# Refining a minibinder against a Flavobacterium DUF255 protein

The target was a DUF255 domain-containing protein from Flavobacterium, and the sequence used may represent just one domain of it.

Target sequence: MKPFILILVFFFWAIPPGRAQLKTYTFEEAEKLAKDNPKPYFVFIHTSWCKYCQMMQKTTLQNTEIITLLNDHFYFIAFDAESKTTIVFHDKAFPFQASGYHELAYVLGQMERQLSFPVSCILNRNYEIVFQINRFLTTPELKVVLNKALQNH

The starting design was a 71-residue minibinder: GLSNKEKLKIYFEKFGNPISDKMLDMFSEEEKQQMLDFLKENPEPMPPQPPLLTKDGKPADSLEDVFFLAN

In silico complex, binder last:
């Protein structure tokens, strides 16, 4: 009997190069991980109806260099200001407020008695706010912010 | 035809929320196209953004003036 030659055909699925995905954490998840691997927190405060938030998510926050910087060096937290859950962060409980925005959104995002979105807020490992802005940030702007935050630590 | 930069500039000016040439030049051509695609899908006017302010509530010249712990 002649030997049967089994030809293995490898299906190379032309998998498009996967874009890096931005890792997101809750406040509790990030804080738990920070016990063993301290990193600054980047809190992106948004609402579902905020057009500048949506635009930033679809442009700046899709940029590969931005995603790499955030994934490698920060705990990135996408925080819906209309969240209705109690959040525990830095040994304090922050409840939802009946006025429509979460109390922690006011604590981290209120500037000049105004809370407007998006807010980008960076906290260092000691829970100190080192950067806070209530505007859309372009990719070059956010790169400057992230690099400066990392140089200061 | 109009460039993506010119299209975006016209859009923002139409709704009384002008965007500077400097800011538009910060976006890549891919990002400008992503912005245009978003605006086509979301036709409502963009609200004005708040001014860039320092910790003391004064106009900031740059993002570096916004950092709280930087000297």

The site included a helical stretch of the target around K51, Y52 and M55, a strand and loop running from V130 to T138, and the helix beginning at T139. All structures here were computed, and every binding outcome was inferred from them without any measurement.

Each step changed the binder and was compared with the parent sequence, the best design up to that point. Changes were carried forward only where stated.

## Step 1: E31T and Q49Y

Binder E31, in helix 3, hydrogen-bonded to target T139. Binder Q49, in a loop, lay against target Y52, R135 and F136 and hydrogen-bonded to the F136 backbone. With both replaced, computed binding probably went down.

T31 touched target T138, while Y49 stayed against target Y52 and hydrogen-bonded to R135. Both original hydrogen bonds disappeared, as did the bond from binder N17 to target Y52 and the salt bridge from binder E30 to target R19. Either change could have been responsible.

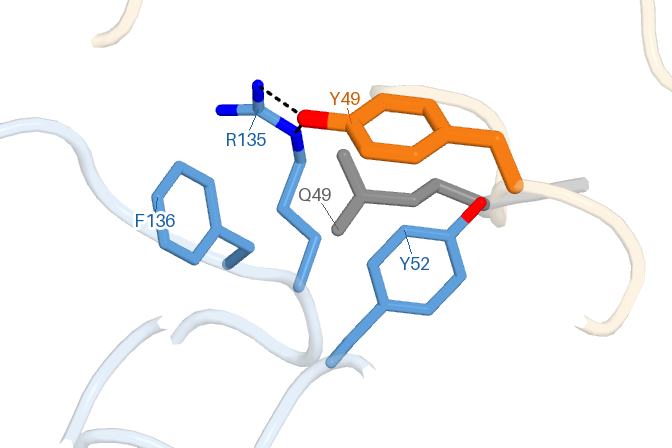
Q49Y beside target Y52, R135 and F136, with the old side chain gray, the new one orange and target residues blue. Throughout, dashed lines are the polar contacts of just the one model drawn; some don't hold up in repeat predictions, and the text doesn't count them.

## Step 2: F38R

Binder F38, in helix 3, rested against target K51, Q54, M55 and K58. The arginine variant was predicted to bind more weakly, and it could not be placed reliably on the target. An aromatic ring suits methionine and the hydrocarbon stems of lysines, whereas arginine plausibly brought an unwelcome positive charge near those lysines.

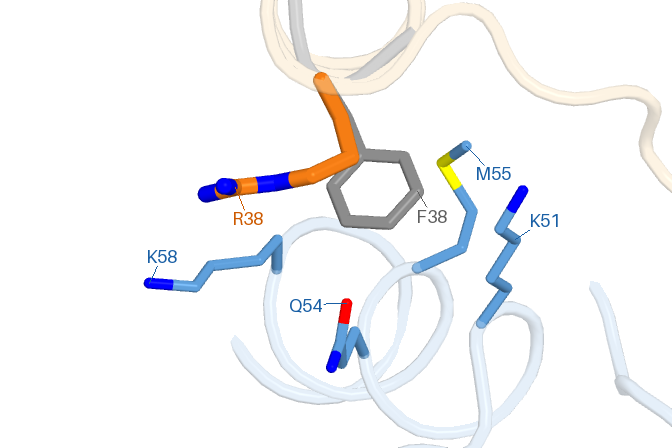
F38R with target K51, Q54, M55 and K58.

## Step 3: M46A

The binder's loop residue M46 reached target K51, Y52 and M55. Shortening it to alanine was predicted to destabilize the complex. No dependable binding arrangement emerged, but a lone methyl group presumably could not cover the same surface.

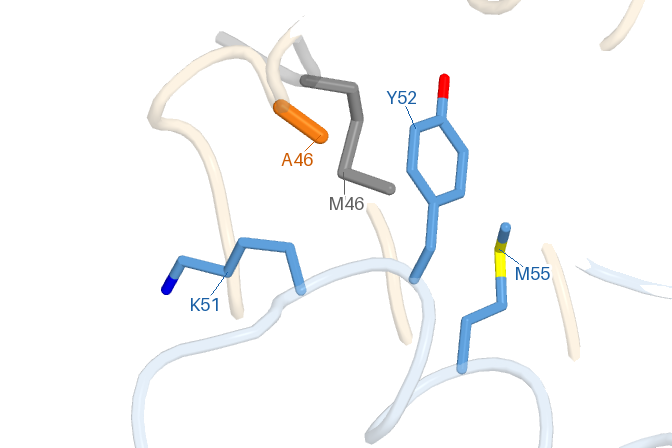
M46A near target K51, Y52 and M55.

## Step 4: P45L

Binder P45, in the same loop, only grazed target K51. With leucine there, the modelled interface deteriorated sharply, and the binder's placement became uncertain. So faint a contact does not explain the loss. Proline restricts the backbone, and it may have held the neighboring residues in position.

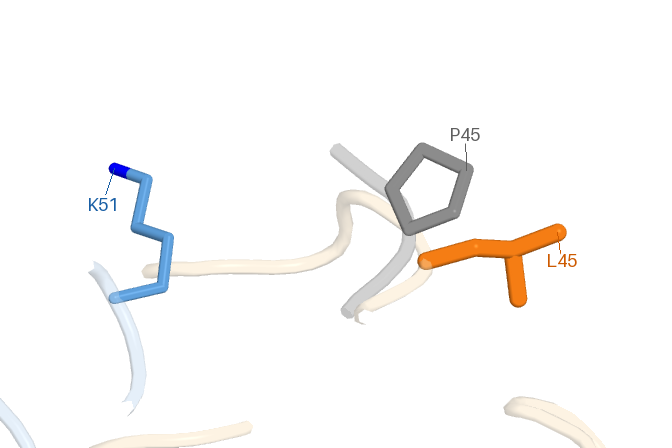
P45L beside target K51.

## Step 5: F12M and P43G

Binder F12, in helix 1, had no lasting contact with the target, and the binder's loop residue P43 just brushed target K51. Computed binding went down for the pair, which gave no trustworthy model of the complex. Glycine may have loosened the loop, or methionine may have supported the fold less well than the ring.

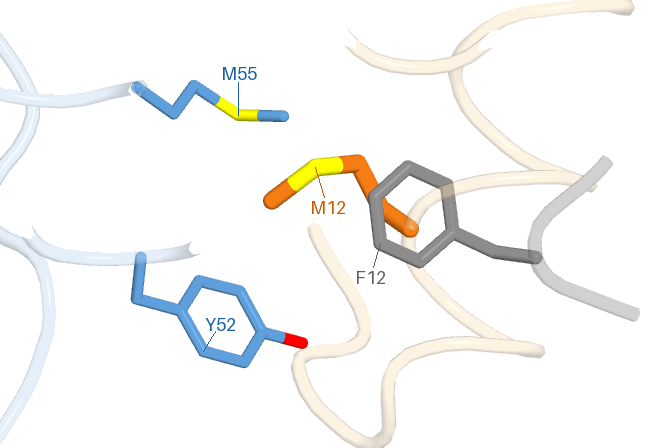
F12M with target Y52 and M55, the variant laid onto the earlier design's pose.

## Step 6: E64K

Binder E64, in a loop toward the C-terminus, made marginal contact with target K148. Reversing its charge probably weakened predicted binding. K64 found no stable partner on the target. Repulsion between the lysines would fit, although the result was uncertain.

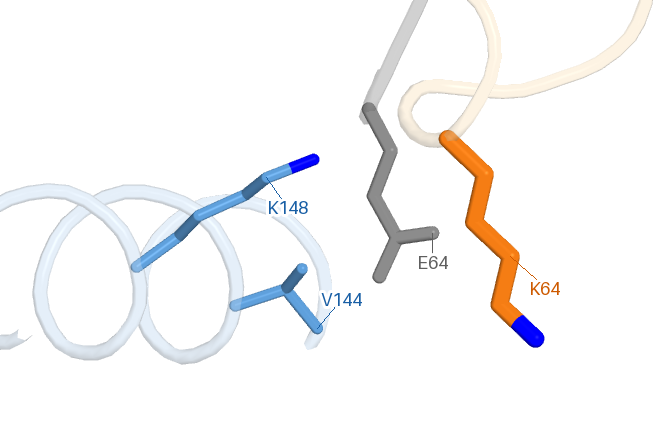
E64K with target V144 and K148.

## Step 7: P43V and A70V

Binder P43 skimmed target K51, while binder A70, near the chain's end, made no consistent contact. The double valine variant was predicted to bind more weakly and lacked a well-defined position on the target. Contacts offered little explanation. Both variants that removed P43 fared worse, hinting at a role in loop shape, but each carried a second change.

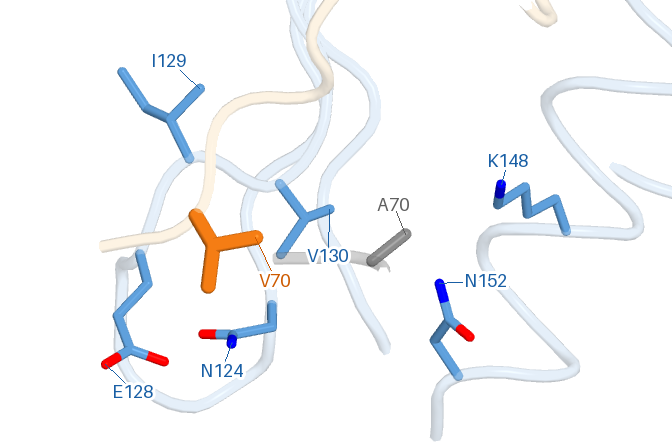
A70V with target N124, E128, I129, V130, K148 and N152, the variant laid onto the earlier design's pose.

## Step 8: M46P and P51D

Binder M46 lay against target K51, Y52 and M55, and binder P51 lightly touched target R135. Together, the changes were predicted to destabilize the complex, and no reliable arrangement was found. Proline lacks methionine's reach, and shifting the pattern of prolines may also have reshaped the loop. Any attraction between the new aspartate and target R135 was apparently insufficient.

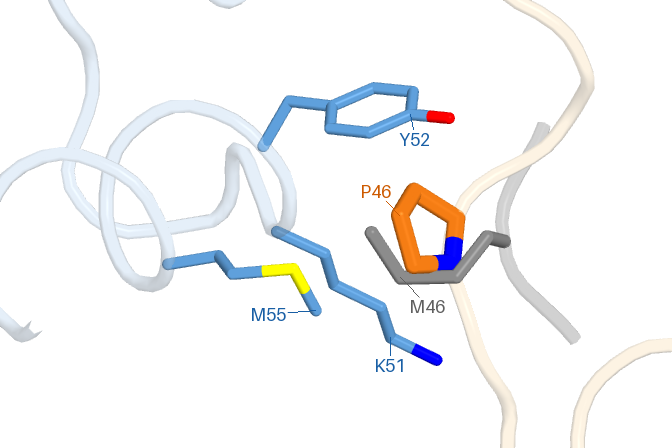
M46P near target K51, Y52 and M55.

## Step 9: E31Q

This change removed the charge from binder E31, the hydrogen-bond partner of target T139, while keeping its size. The modelled interface deteriorated.

Q31 bonded to the backbone of target T59 instead, and new contacts from binder M23 to target P140 and binder F27 to target T139 did not compensate. Threonine had also lost the T139 bond in step 1, suggesting that this spot at the start of a target helix preferred a carboxylate.

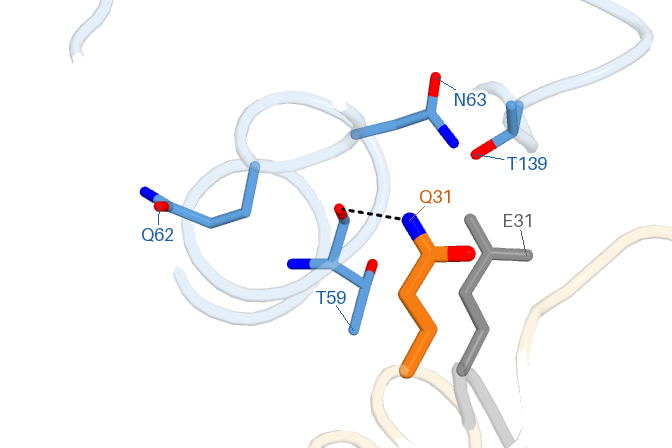
E31Q with target T59, Q62, N63 and T139.

## Step 10: L52W

The binder's loop residue L52 leaned on target R135. With tryptophan in its place, computed binding went down. Yet W52 touched more of the target, reaching I133, L137 and E141 as well as R135. The contacts did not explain the outcome, though the bulky ring may have been awkward to accommodate.

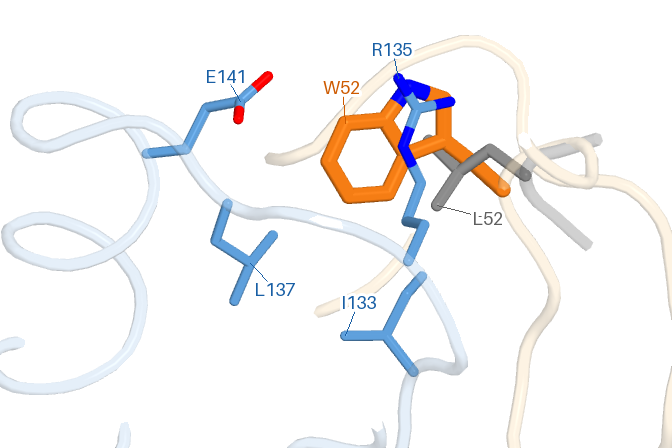
L52W with target I133, R135, L137 and E141.

## Step 11: M46Q and L69Y

Binder M46 touched target K51, Y52 and M55, while binder L69, in the C-terminal tail, touched target V130. This variant was predicted to bind much more tightly and became the parent sequence.

Q46 kept contact with target K51 and Y52. Y69 lay along target I129, V130 and Q132, with a backbone-to-backbone hydrogen bond to V130 and another bond to Q132. Binder F12 and F15 now met target M55, and F15 also met target Y52. Hydrogen bonds from binder N17, N42 and E44 were lost.

Better anchoring of the tail and new aromatic contacts from helix 1 could both have helped, but neither change was tested alone.

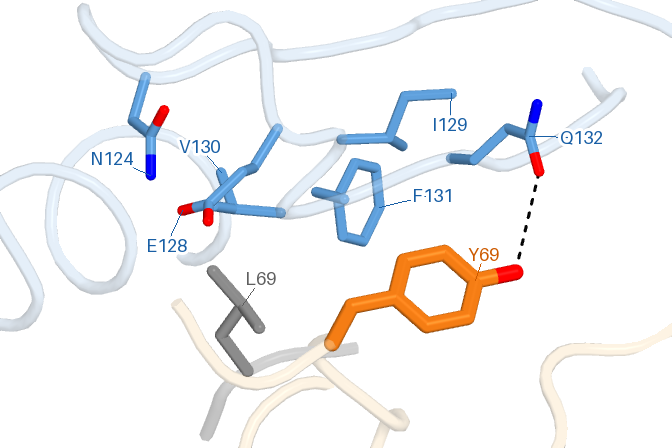
L69Y with target N124, E128, I129, V130, F131 and Q132.

## Step 12: P47V

The backbone of the binder's loop residue P47 hydrogen-bonded to target Y52. Valine was predicted to destabilize the complex severely.

V47 scarcely reached that tyrosine. Binder P50 lost target R135, and binder E64 and V66 lost their backbone bonds to target K148. Proline had probably fixed a backbone shape on which even distant contacts depended.

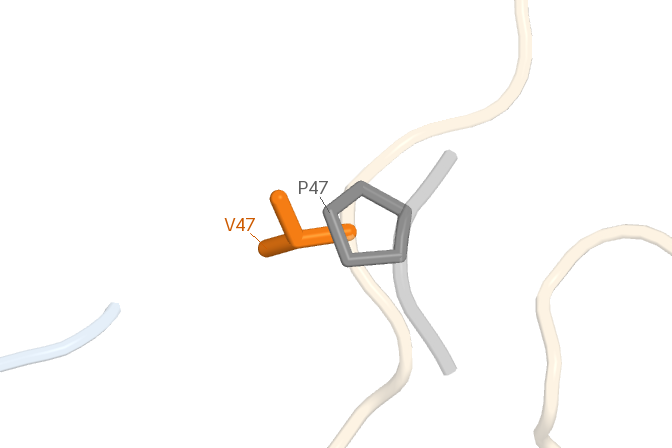
P47V, with no target residue close enough to be drawn.

## Step 13: L63I

Binder L63, in a loop, sat against E141 and V144 of a target helix. Switching to its isomer improved the modelled interface, and the variant became the parent sequence.

I63 contacted target F131, I133, V144 and V145, a hydrophobic patch spanning strand and helix. Binder E64 gained contact with target V144 and K148, and binder F67 with target F131. Isoleucine's earlier branch point seemingly fitted this patch better, outweighing the loss of the binder's P47 hydrogen bond and its P50 and L52 contacts with target R135.

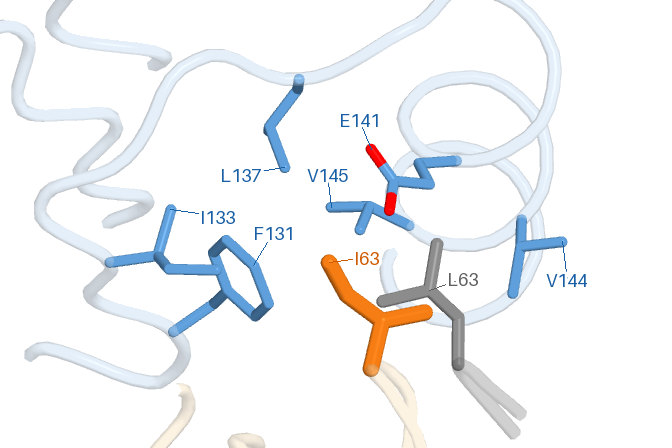
L63I with target F131, I133, L137, E141, V144 and V145.

## Step 14: L52F

In this parent sequence, binder L52 touched target I133. Phenylalanine left computed binding essentially unchanged, so leucine stayed.

F52 reached target I133, R135, L137 and E141, just as tryptophan had. Binder F68 gained contacts, but binder I63 and F67 lost target F131, and binder E64 lost its side-on contact with target K148. The ring appeared to redistribute contacts without a net benefit.

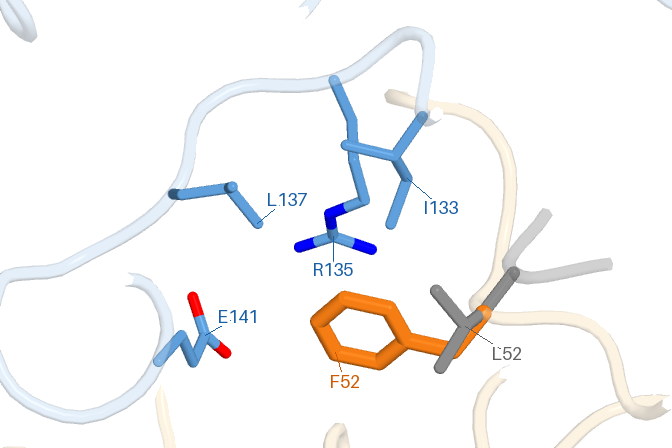
L52F with target I133, R135, L137 and E141.

## Step 15: F27L

Binder F27, in the loop between helices 2 and 3, rested on target T138 and P140. The leucine variant was predicted to bind more tightly and took over as the parent sequence.

L27 kept the same partners, and the gains appeared nearby: binder Q34 met target T59, and binder M35 met target F136 and T138. The smaller side chain may have let helix 3 settle closer.

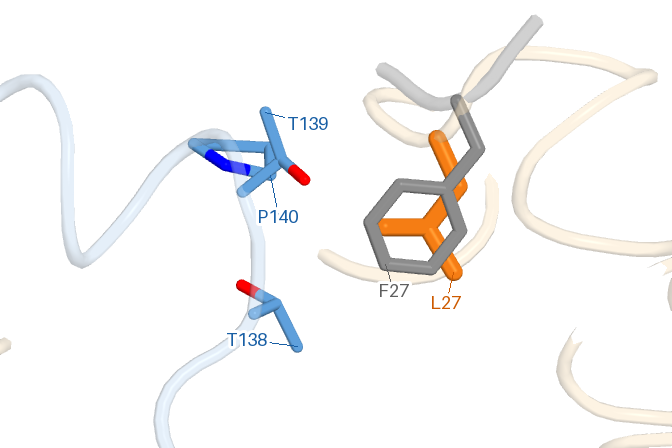
F27L with target T138, T139 and P140.

## Step 16: F15L and Q49Y

Binder F15, in helix 1, touched target K51 and Y52. Binder Q49 contacted target Y52, R135 and F136 and bonded to the F136 backbone. Computed binding fell steeply when both were replaced.

L15 retained only target Y52, which binder N17 no longer touched. Y49 kept glutamine's neighbors but not its hydrogen bond. The missing bond, the missing ring at position 15, or both could account for the drop.

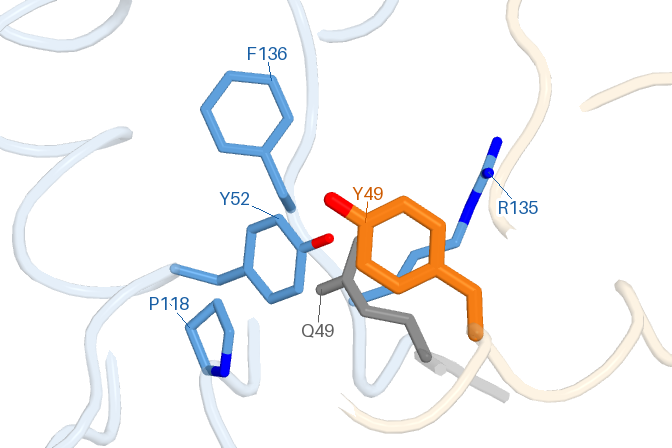
Q49Y with target Y52, P118, R135 and F136.

## Step 17: Q34S and Q46I

Binder Q34, in helix 3, touched target T59, and binder Q46 touched target K51 and Y52. With these two changes, the modelled interface deteriorated greatly.

The short S34 hardly reached its partner. I46 kept both of its own, but binder F15 lost those same residues. Binder N17 traded close contact with target Y52 for a hydrogen bond, and binder Y69 gained contact with target V130. A branched residue at 46 may have displaced helix 1, although serine's effect could not be separated.

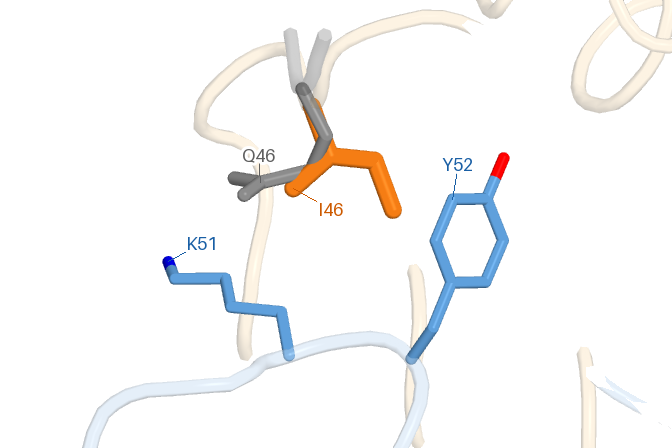
Q46I beside target K51 and Y52.

## Step 18: Q46A

Here binder Q46, lying against target K51 and Y52, was changed alone. Alanine was predicted to weaken binding.

A46 touched only target Y52, and binder P47 lost its backbone bond to that residue, which had reappeared in the parent sequence. Together with the other variants at 46, this suggested a need for a long side chain without early branching.

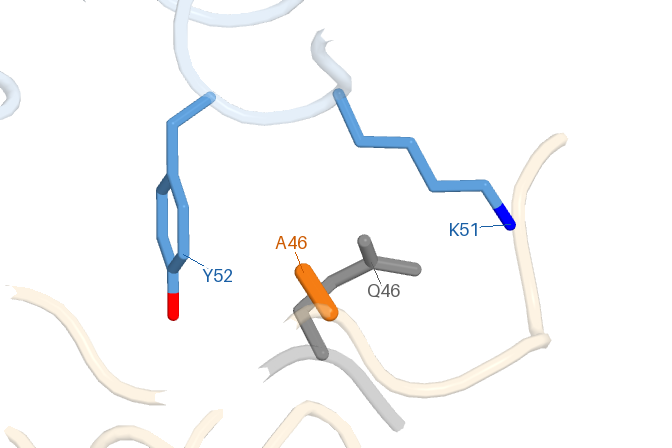
Q46A beside target K51 and Y52.

## Step 19: I19P and Q49F

The binder's loop residue I19 had no persistent target partner, whereas binder Q49 met target Y52, R135 and F136 and bonded to the F136 backbone. The pair was predicted to destabilize the complex.

P19 also stayed clear of the target. F49 touched target Y52 and F136 and bonded to Y52 through its backbone, but lost R135 and the F136 bond. Binder E44 gained a salt bridge to target K51, and binder P47 and P50 met target Y52, while binder F15 and N17 lost their contacts there. Proline may have disturbed that region, or the ring may have been a poor substitute for glutamine's amide.

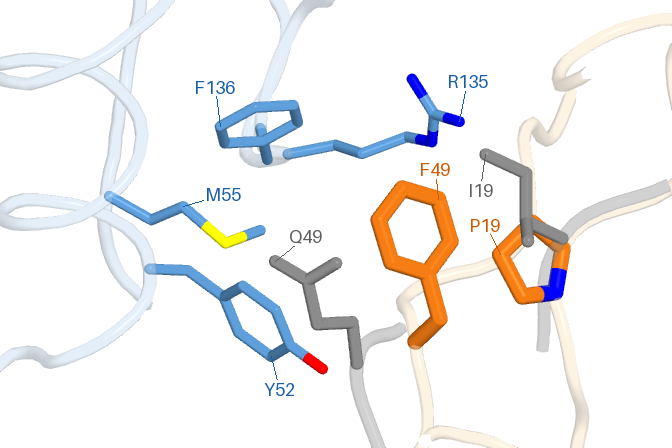
Q49F and I19P with target Y52, M55, R135 and F136, the old binder laid onto the new pose.

## What the predictions favor

The best design came from step 15 and carried F27L, M46Q, L63I and L69Y. It was predicted to bind much more tightly than the start, with a confidently modelled interface.

Final sequence: GLSNKEKLKIYFEKFGNPISDKMLDMLSEEEKQQMLDFLKENPEPQPPQPPLLTKDGKPADSIEDVFFYAN

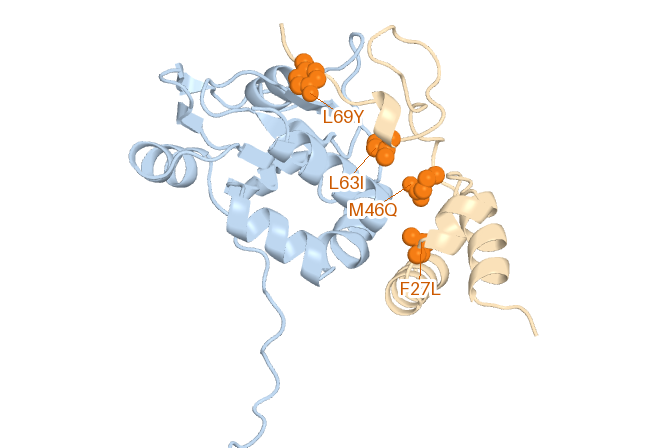
The whole final complex, with the target pale blue, the binder pale orange and side chains that differ from the start as orange spheres.

Around target K51, Y52 and M55, the predictions favored an aromatic ring at binder position 38 and a long side chain at 46. Glutamine at 46 arrived together with Y69, whose contacts did not persist in the final model, so their shares of the gain remained unknown. Binder F12 and F15 also covered this patch, but were changed only in pairs.

Near target F136 to P140, the predictions favored leucine at binder position 27 and glutamate at 31, bonded to target T139. Binder Q49 seemed worth keeping, since every aromatic replacement lost the bond to the target F136 backbone, though always alongside another change. The target's hydrophobic patch around V144 and V145 favored isoleucine at binder position 63.

The predictions argued against removing binder P45 or P47, shortening residue 46, or putting positive charge at 38 and probably 64, both near target lysines. Larger rings at binder position 52 added contacts without improving computed binding.